Client: My target is an HTH arsR-type domain-containing protein: MSRPLYQLKAEFFKTLGHPARIRVLELLSQREHAVAEMLPEVGIEATNLSQHLALLRRAGLVATRKEGSNVYYSLTSPQVAELLAVARAILTGVLSGQVELLEDLRTAASSVVATGQATDMPDSASGGH

My starting design is an 83-residue minibinder: SEEALEAAQAEAELIMLGLFRIFLPWFLRDVEEENPTREEIEEMIREQDEFLEQFRNSPSPEARQAYRILRRRVRRIRRRLLA

In silico complex, binder last:
């Protein structure tokens, strides 16, 4: 399927533009999960979770495998986890006003554009409150 | 527990806002290079505003603060593009 690059970027961003889908990706950054394991951690109805998982799978961000009667979800690339960690770090800099994090934003954005597809996978984004 | 779900939701919202901050300059640069019509600019800005509005009344103080900062950025960009 041939599409302009900015449309692919917009579709990728829209796929990441829901808190339930971000929460799913965070869980899968740690390890693979069955749907039953994700439900209490995401805190939404099962029908809605299934719809979000279908969107993530269609976008190529998650994959499935069957083991017995269970279906397990996992990230297709560790770079998805890396992107989430970078996003968290950048927002922390926005809230604190740090110039150094603003420089990292320009660098990260240039790197993603230079490679054409979103390929960066940052480290874990576990933050304390 | 309920506290854990609330914290996870707040964290997800911060990540979404960080992604918004990463992608916003990207979309604007690519759009500007393609000579958008006024209508295309207005539609793009409306989409950004609609995305941010989901955080306006977030229970997370950090998400509300990020909403205010990023909304001002989008408004400045709108003025520049439609001037």
């Amino acid at each position: 399927m041939s599409r302009p690059l900015y449309q692919l970027k917009a579709e990728f961003f829209k796929t990441l533009g829901h808190p339930a889908r971000i929460r799913v990706l965070e869980l899968l950054s740690q390890r693979e999960h069955a749907v039953a394991e994700m439900l209490p951690e995401v805190g939404i109805e099962a029908t809605n979770l299934s719809q979000h998982l279908a969107l993530l799978r269609r976008a190529g961000l998650v994959a499935t495998r069957k083991e017995g009667s269970n279906v397990y979800y996992s990230l297709t690339s560790p770079q998805v986890a890396e992107l989430l960690a970078v996003a968290r770090a950048i927002l922390t800099g926005v809230l604190s006003g740090q110039v150094e994090l603003l420089e990292d934003l320009r660098t990260a954005a240039s790197s993603v554009v230079a490679t054409g597809q979103a390929t960066d996978m940052p480290d874990s984004a576990s933050g304390g409150h | 527990s309920e506290e854990a779900l609330e914290a996870a939701q707040a964290e997800a919202e911060l990540i979404m806002l960080g992604l918004f901050r990463i992608f916003l300059p990207w979309f604007l640069r690519d759009v500007e290079e393609e000579n958008p019509t006024r209508e295309e600019i207005e539609e793009m800005i409306r989409e950004q505003d609609e995305f941010l509005e989901q955080f306006r009344n977030s229970p997370s103080p950090e998400a509300r603060q990020a909403y205010r900062i990023l909304r001002r950025r989008v408004r400045r960009i709108r003025r520049r593009l439609l001037a």

Where do they meet?

Consultant: The binder's first helix lies along a largely hydrophobic target surface that includes Phe13, Pro19, Ile22, Ala87, Ile90 and Leu91, bordered by charged residues such as Glu26 and Arg88. Its second and third helices add contacts. Every structure and outcome here is computed, with no measured affinity behind it.

Client: The first trial changes binder Leu14 to Glu and Phe27 to Arg, both in the first helix. Leu14 rests against target Arg88 and Leu91, while Phe27 grazes target Tyr6. Is predicted binding better, worse or the same?

Consultant: Far worse than the start, with no reliable pose. A charge beside target Leu91 may be costly, but the two replacements cannot be judged separately.

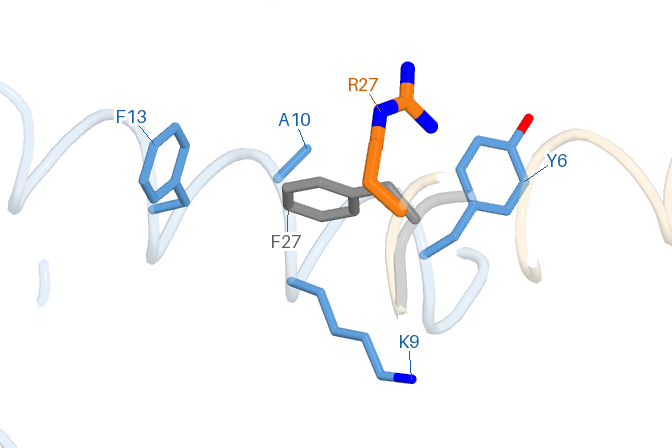
Binder Phe27 to Arg, overlaid on the earlier pose near target Tyr6, Lys9 and Phe13, with the old side chain gray, the new one orange and target residues blue. In every panel, a dashed line is a polar contact in that particular model; a bond that most other predictions lack is treated as absent in the text.

Client: Binder Glu11 forms a salt bridge with target Arg88 but sits near the like-charged target Glu26. Following Glu11 to Tyr, how does the prediction compare?

Consultant: It is predicted to bind far worse than the start, and its placement is uncertain. Losing the salt bridge probably outweighs any relief from repulsion.

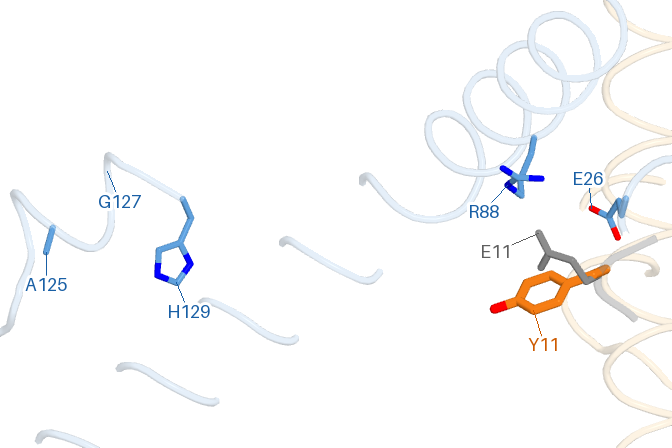
Binder Glu11 to Tyr, with target Glu26 and Arg88.

Client: Binder Ile22 touches target Val86, Ala87 and Ile90. Would Ile22 to Val improve the predicted binding?

Consultant: No, it is a predicted setback. Valine reaches only target Ile90, suggesting that it is too short to fill this hydrophobic patch.

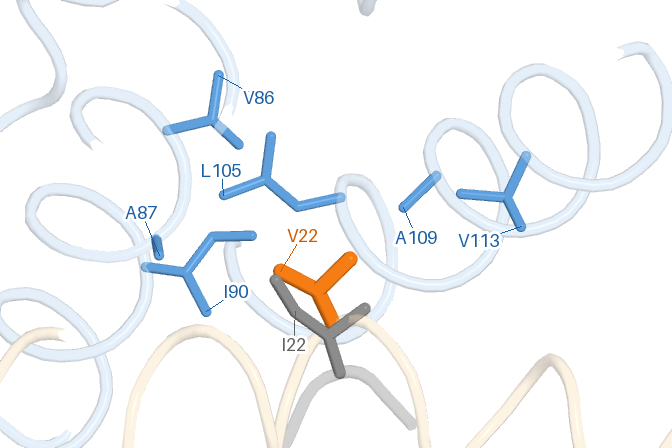
Binder Ile22 to Val, with target Val86, Ala87 and Ile90.

Client: Binder Glu47, in the second helix, has no lasting target contact. How does Glu47 to Asp fare?

Consultant: It fares better in the prediction and is carried forward. Asp47 forms a salt bridge with target Lys14, perhaps because the shorter side chain positions the same charge more suitably.

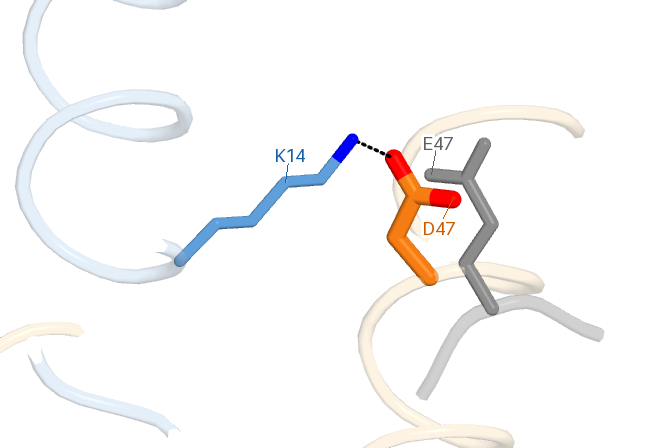
Binder Glu47 to Asp, with target Lys14.

Client: Binder Arg21 lies against target Ile90 and Val94. Is Arg21 to Tyr a gain, a loss or neutral?

Consultant: Neutral, as modelled, so Arg21 stays. Tyrosine touches the same residues, its ring apparently standing in for arginine's hydrocarbon stem.

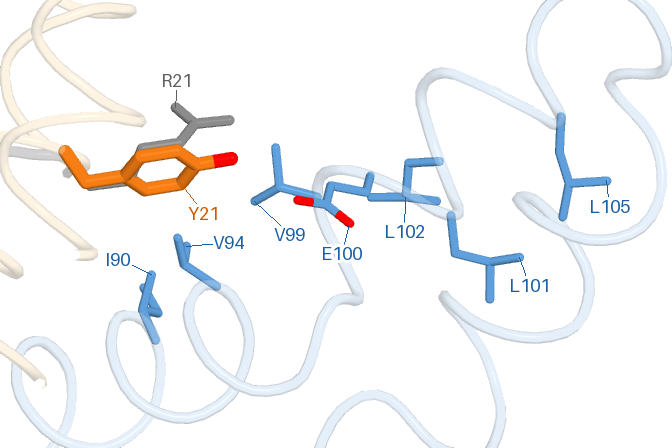
Binder Arg21 to Tyr, with target Ile90 and Val94.

Client: Binder Ile15 contacts target Ile22, Glu26, Leu84 and Arg88, and binder Met16 covers target Gly17, His18, Pro19 and Ile22. After Ile15 to Leu with Met16 to Ala, what binding is expected?

Consultant: Far weaker predicted binding than the best design so far, without a dependable pose. Alanine removes most of a packed side chain and leucine reshapes its neighbor, so either or both could be responsible.

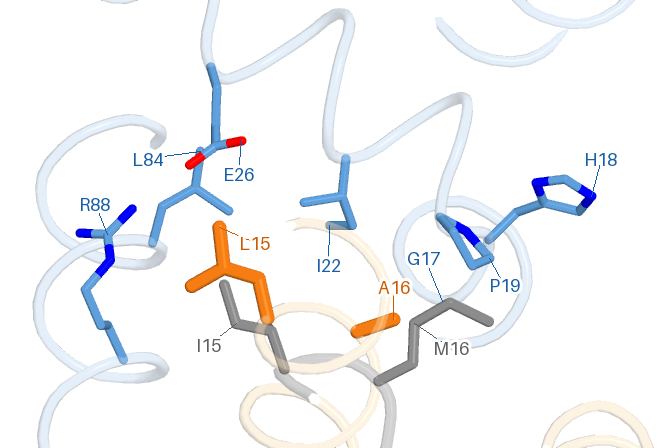
Binder Ile15 to Leu and Met16 to Ala, with target Pro19, Ile22, Leu84 and Arg88.

Client: Binder Gly18 just brushes target Ala87, Ile90 and Leu91. Is Gly18 to Tyr better, worse or the same?

Consultant: Far worse in the prediction, and no convincing complex emerges. The helices probably approach too closely here to admit a ring.

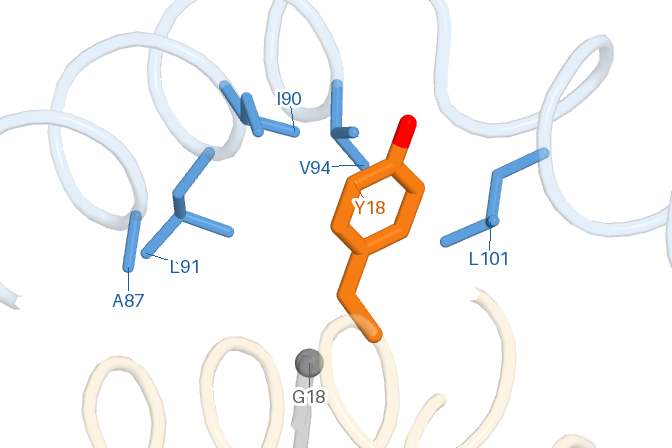
Binder Gly18 to Tyr, with target Ala87, Ile90 and Leu91.

Client: Binder Ile15 sits among target Ile22, Glu26, Leu84 and Arg88. How does Ile15 to Glu compare with the best design so far?

Consultant: It is predicted to bind worse. Glu15 gains a salt bridge with target Arg88, and binder Val31 and Glu34 pick up target Tyr6 and Pro4, respectively. But Glu15 loses target Leu84 and puts negative charge beside target Glu26, which likely costs more.

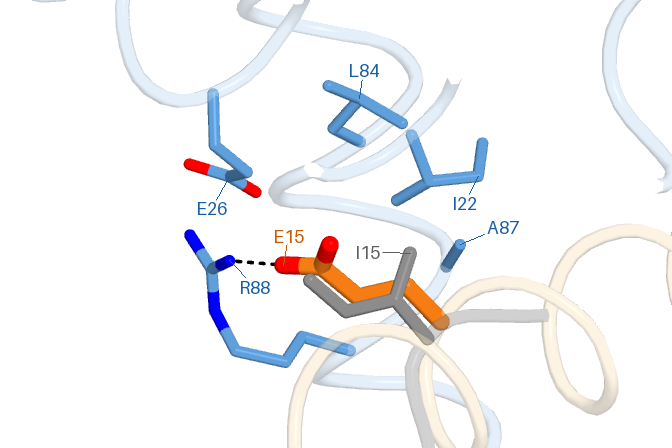
Binder Ile15 to Glu, with target Glu26, Leu84 and Arg88.

Client: Binder Leu19 nestles against target Leu16, Leu83 and Ala87, while binder Arg29 skims target Ala109. Would Leu19 to Phe with Arg29 to Glu be an improvement?

Consultant: No, a large predicted setback, with no trustworthy pose. Phenylalanine may overfill the pocket, though the charge reversal could also contribute.

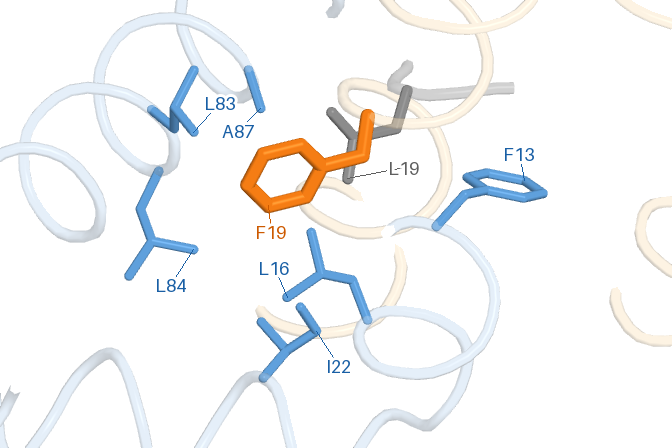
Binder Leu19 to Phe, with target Leu16, Leu83 and Ala87.

Client: Binder Leu5, early in the first helix, touches target Glu41 and Gly43. How does Leu5 to Gln fare?

Consultant: About equally in the prediction, so Leu5 remains. Glutamine hydrogen bonds to target Arg23 and the backbone of target Pro40, seemingly an even trade for the packing.

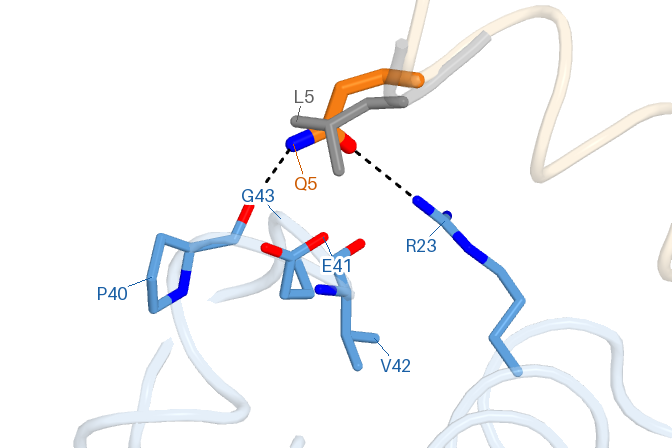
Binder Leu5 to Gln, with target Arg23, Pro40, Glu41 and Gly43.

Client: Another trial pairs binder Ile15 to Leu with Arg21 to Tyr. Ile15 occupies the patch around target Leu84, and Arg21 meets target Ile90 and Val94. Gain, loss or neutral?

Consultant: A predicted loss. Tyr21 adds target Leu105, but Leu15 misses target Leu84, and binder Leu5 and Glu11 lose packing against target Glu41 and Arg88, respectively. Since Tyr21 alone is neutral, leucine's different branching is the likelier cause.

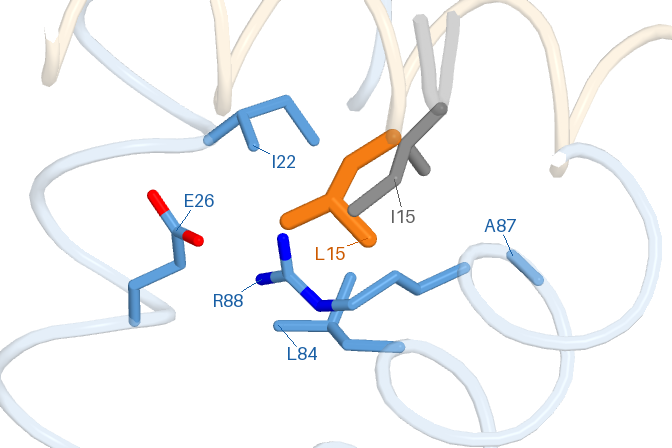
Binder Ile15 to Leu, with target Ile22, Glu26, Leu84 and Arg88.

Client: Binder Pro25, within the first helix, makes no consistent target contact. After Pro25 to Arg, how well should the design bind?

Consultant: Probably better than before, according to the prediction, and the replacement is kept. Arg25 forms a salt bridge with target Glu103, despite target Arg106 nearby. The pose shifts, separating binder Leu5 from target Glu41 and binder Ile22 from target Val86. Both the charge pair and the removal of a helix-distorting proline may help.

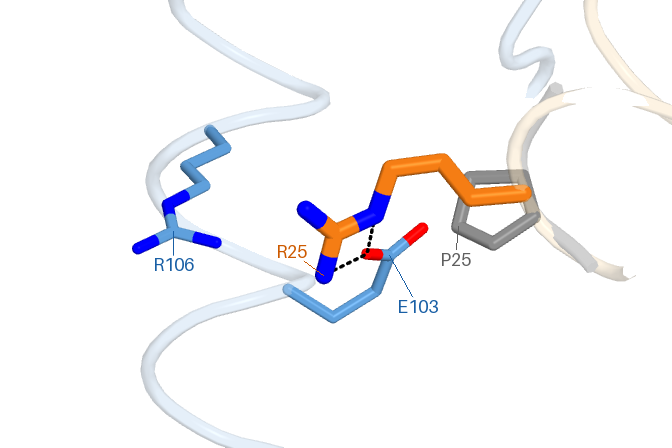
Binder Pro25 to Arg, with target Glu103 and Arg106 and the old binder overlaid on the new pose.

Client: Binder Gln9 rests on target Pro19. Is Gln9 to Tyr better, worse or the same?

Consultant: Better, as computed, so it is carried forward. The pose moves again, and Tyr9 contacts target Pro19, Ala20 and Val42, hydrogen bonding to that valine's backbone. A broad ring with a polar tip seems to suit this patch.

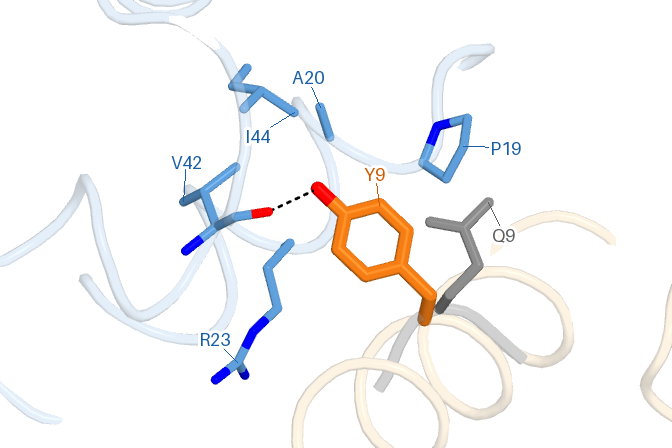
Binder Gln9 to Tyr, with target Pro19, Ala20 and Val42.

Client: Binder Pro36, in a loop, now touches target Tyr6, and binder Gln65, in the third helix, touches target Leu95. Following Pro36 to Met and Gln65 to Arg, how does the design compare?

Consultant: It is predicted to bind better, and both replacements are kept. Each retains its contact, and Arg65 adds a hydrogen bond to the backbone of target Leu95. Binder Arg25 and Ile69 also gain packing against target Glu103 and Leu95, respectively. The new bond may help, but neither replacement can take the credit alone.

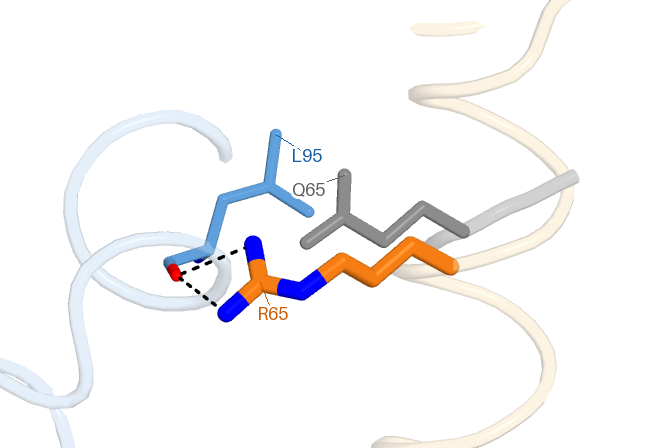
Binder Gln65 to Arg, with target Leu95.

Client: Binder Leu17 leans on target Leu91. Would Leu17 to His improve on the best design so far?

Consultant: No, the prediction is a large setback. His17 still touches target Leu91, so that contact alone does not explain it. The pose shifts: binder Asp47 gains packing against target Lys14, but binder Leu14, Arg25 and Ile69 lose theirs against target Arg88, Glu103 and Leu95, respectively. A polar ring here may unsettle the wider interface.

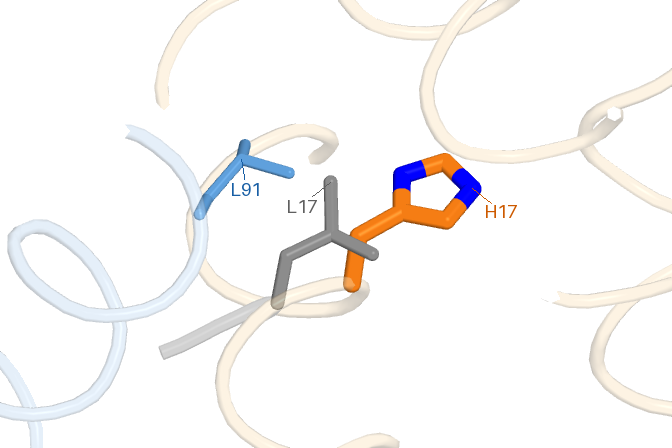
Binder Leu17 to His, with target Leu91.

Client: Binder Tyr9 now covers target Pro19, Ala20, Arg23 and Val42, with its backbone hydrogen bond intact. How does Tyr9 to Leu fare?

Consultant: It fares worse in the prediction. Leucine only grazes target Val42, and binder Glu34 loses target Tyr6. Hydrophobicity apparently cannot replace tyrosine's reach and hydroxyl.

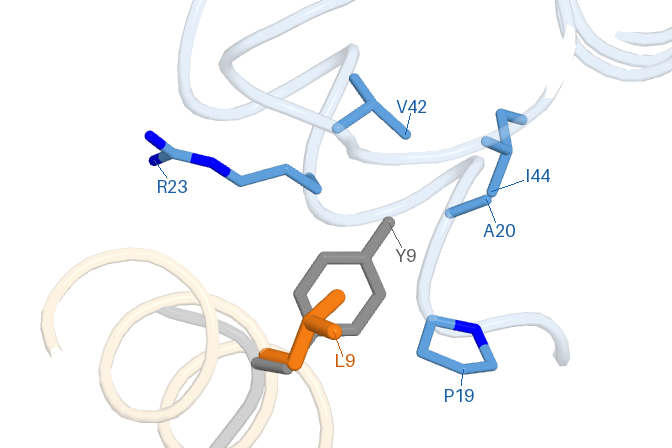
Binder Tyr9 to Leu, with target Pro19, Ala20, Arg23 and Val42.

Client: Binder Phe23 sits against target Phe12, Phe13 and Leu16. How would you label Phe23 to Tyr?

Consultant: Neutral for predicted binding, so Phe23 stays. Tyrosine keeps target Phe13 and trades the others for target Ala10, while binder Arg25 loses packing against target Glu103. The site seems to accommodate either ring.

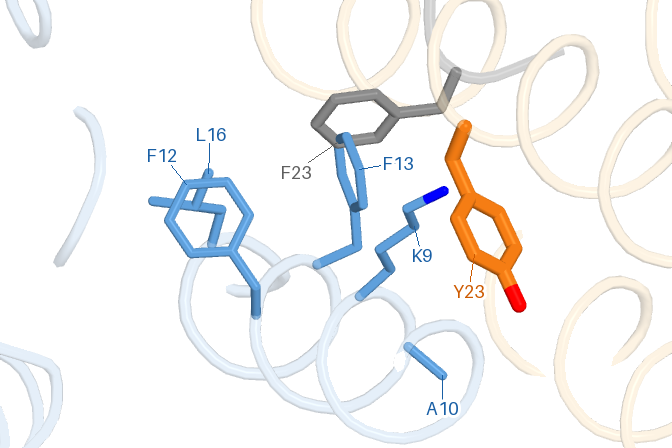
Binder Phe23 to Tyr, with target Ala10, Phe12, Phe13 and Leu16.

Client: Binder Ile15 still meets target Ile22, Glu26, Leu84 and Arg88. After Ile15 to Gln, how well should the design bind?

Consultant: Far less well than before, by the prediction, with no credible pose. Glutamine presumably sacrifices the hydrophobic fit without the salt bridge that partly compensates for glutamate.

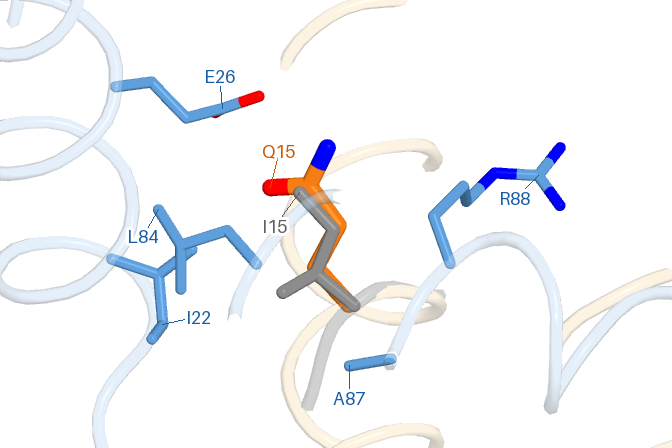
Binder Ile15 to Gln, overlaid on the earlier pose near target Ile22, Glu26, Leu84 and Arg88.

Client: Which design is best overall?

Consultant: The one combining binder Gln9 to Tyr, Pro25 to Arg, Pro36 to Met, Glu47 to Asp and Gln65 to Arg. It is predicted to bind far better than the start, with a confidently modelled interface. Its sequence is: SEEALEAAYAEAELIMLGLFRIFLRWFLRDVEEENMTREEIEEMIRDQDEFLEQFRNSPSPEARRAYRILRRRVRRIRRRLLA

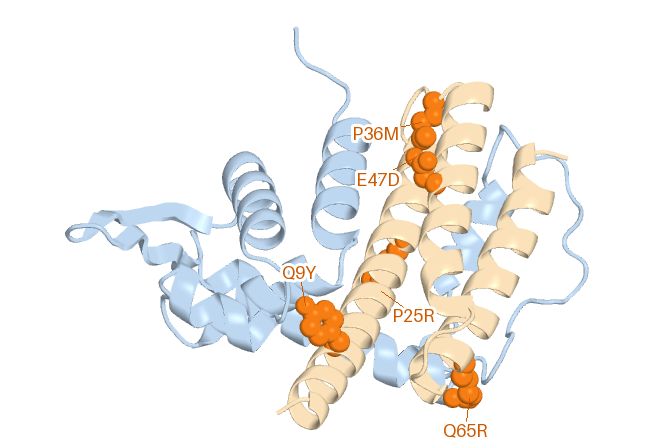
The whole final complex, with the target pale blue, the binder pale orange and side chains that differ from the start as orange spheres.

Client: So what does this target want from a binder?

Consultant: The predictions favor a closely fitted hydrophobic face on the binder's first helix: isoleucine at 15 and 22, leucine at 17 and an aromatic ring at 23, with glycine leaving room at 18. Binder Leu14, Met16 and Leu19 belong to that face too, though the evidence for them comes only from paired replacements.

Around it, they favor binder Glu11, Asp47 and Arg25 opposite target Arg88, Lys14 and Glu103, respectively, and binder Tyr9 reaching the backbone of target Val42. Binder Met36 and Arg65 are favored as a pair, while positions 5 and 21 tolerate the alternatives tried. The predictions argue against polar side chains at binder positions 15 and 17, bulk at 18, and even modest trimming or rebranching of the two isoleucines.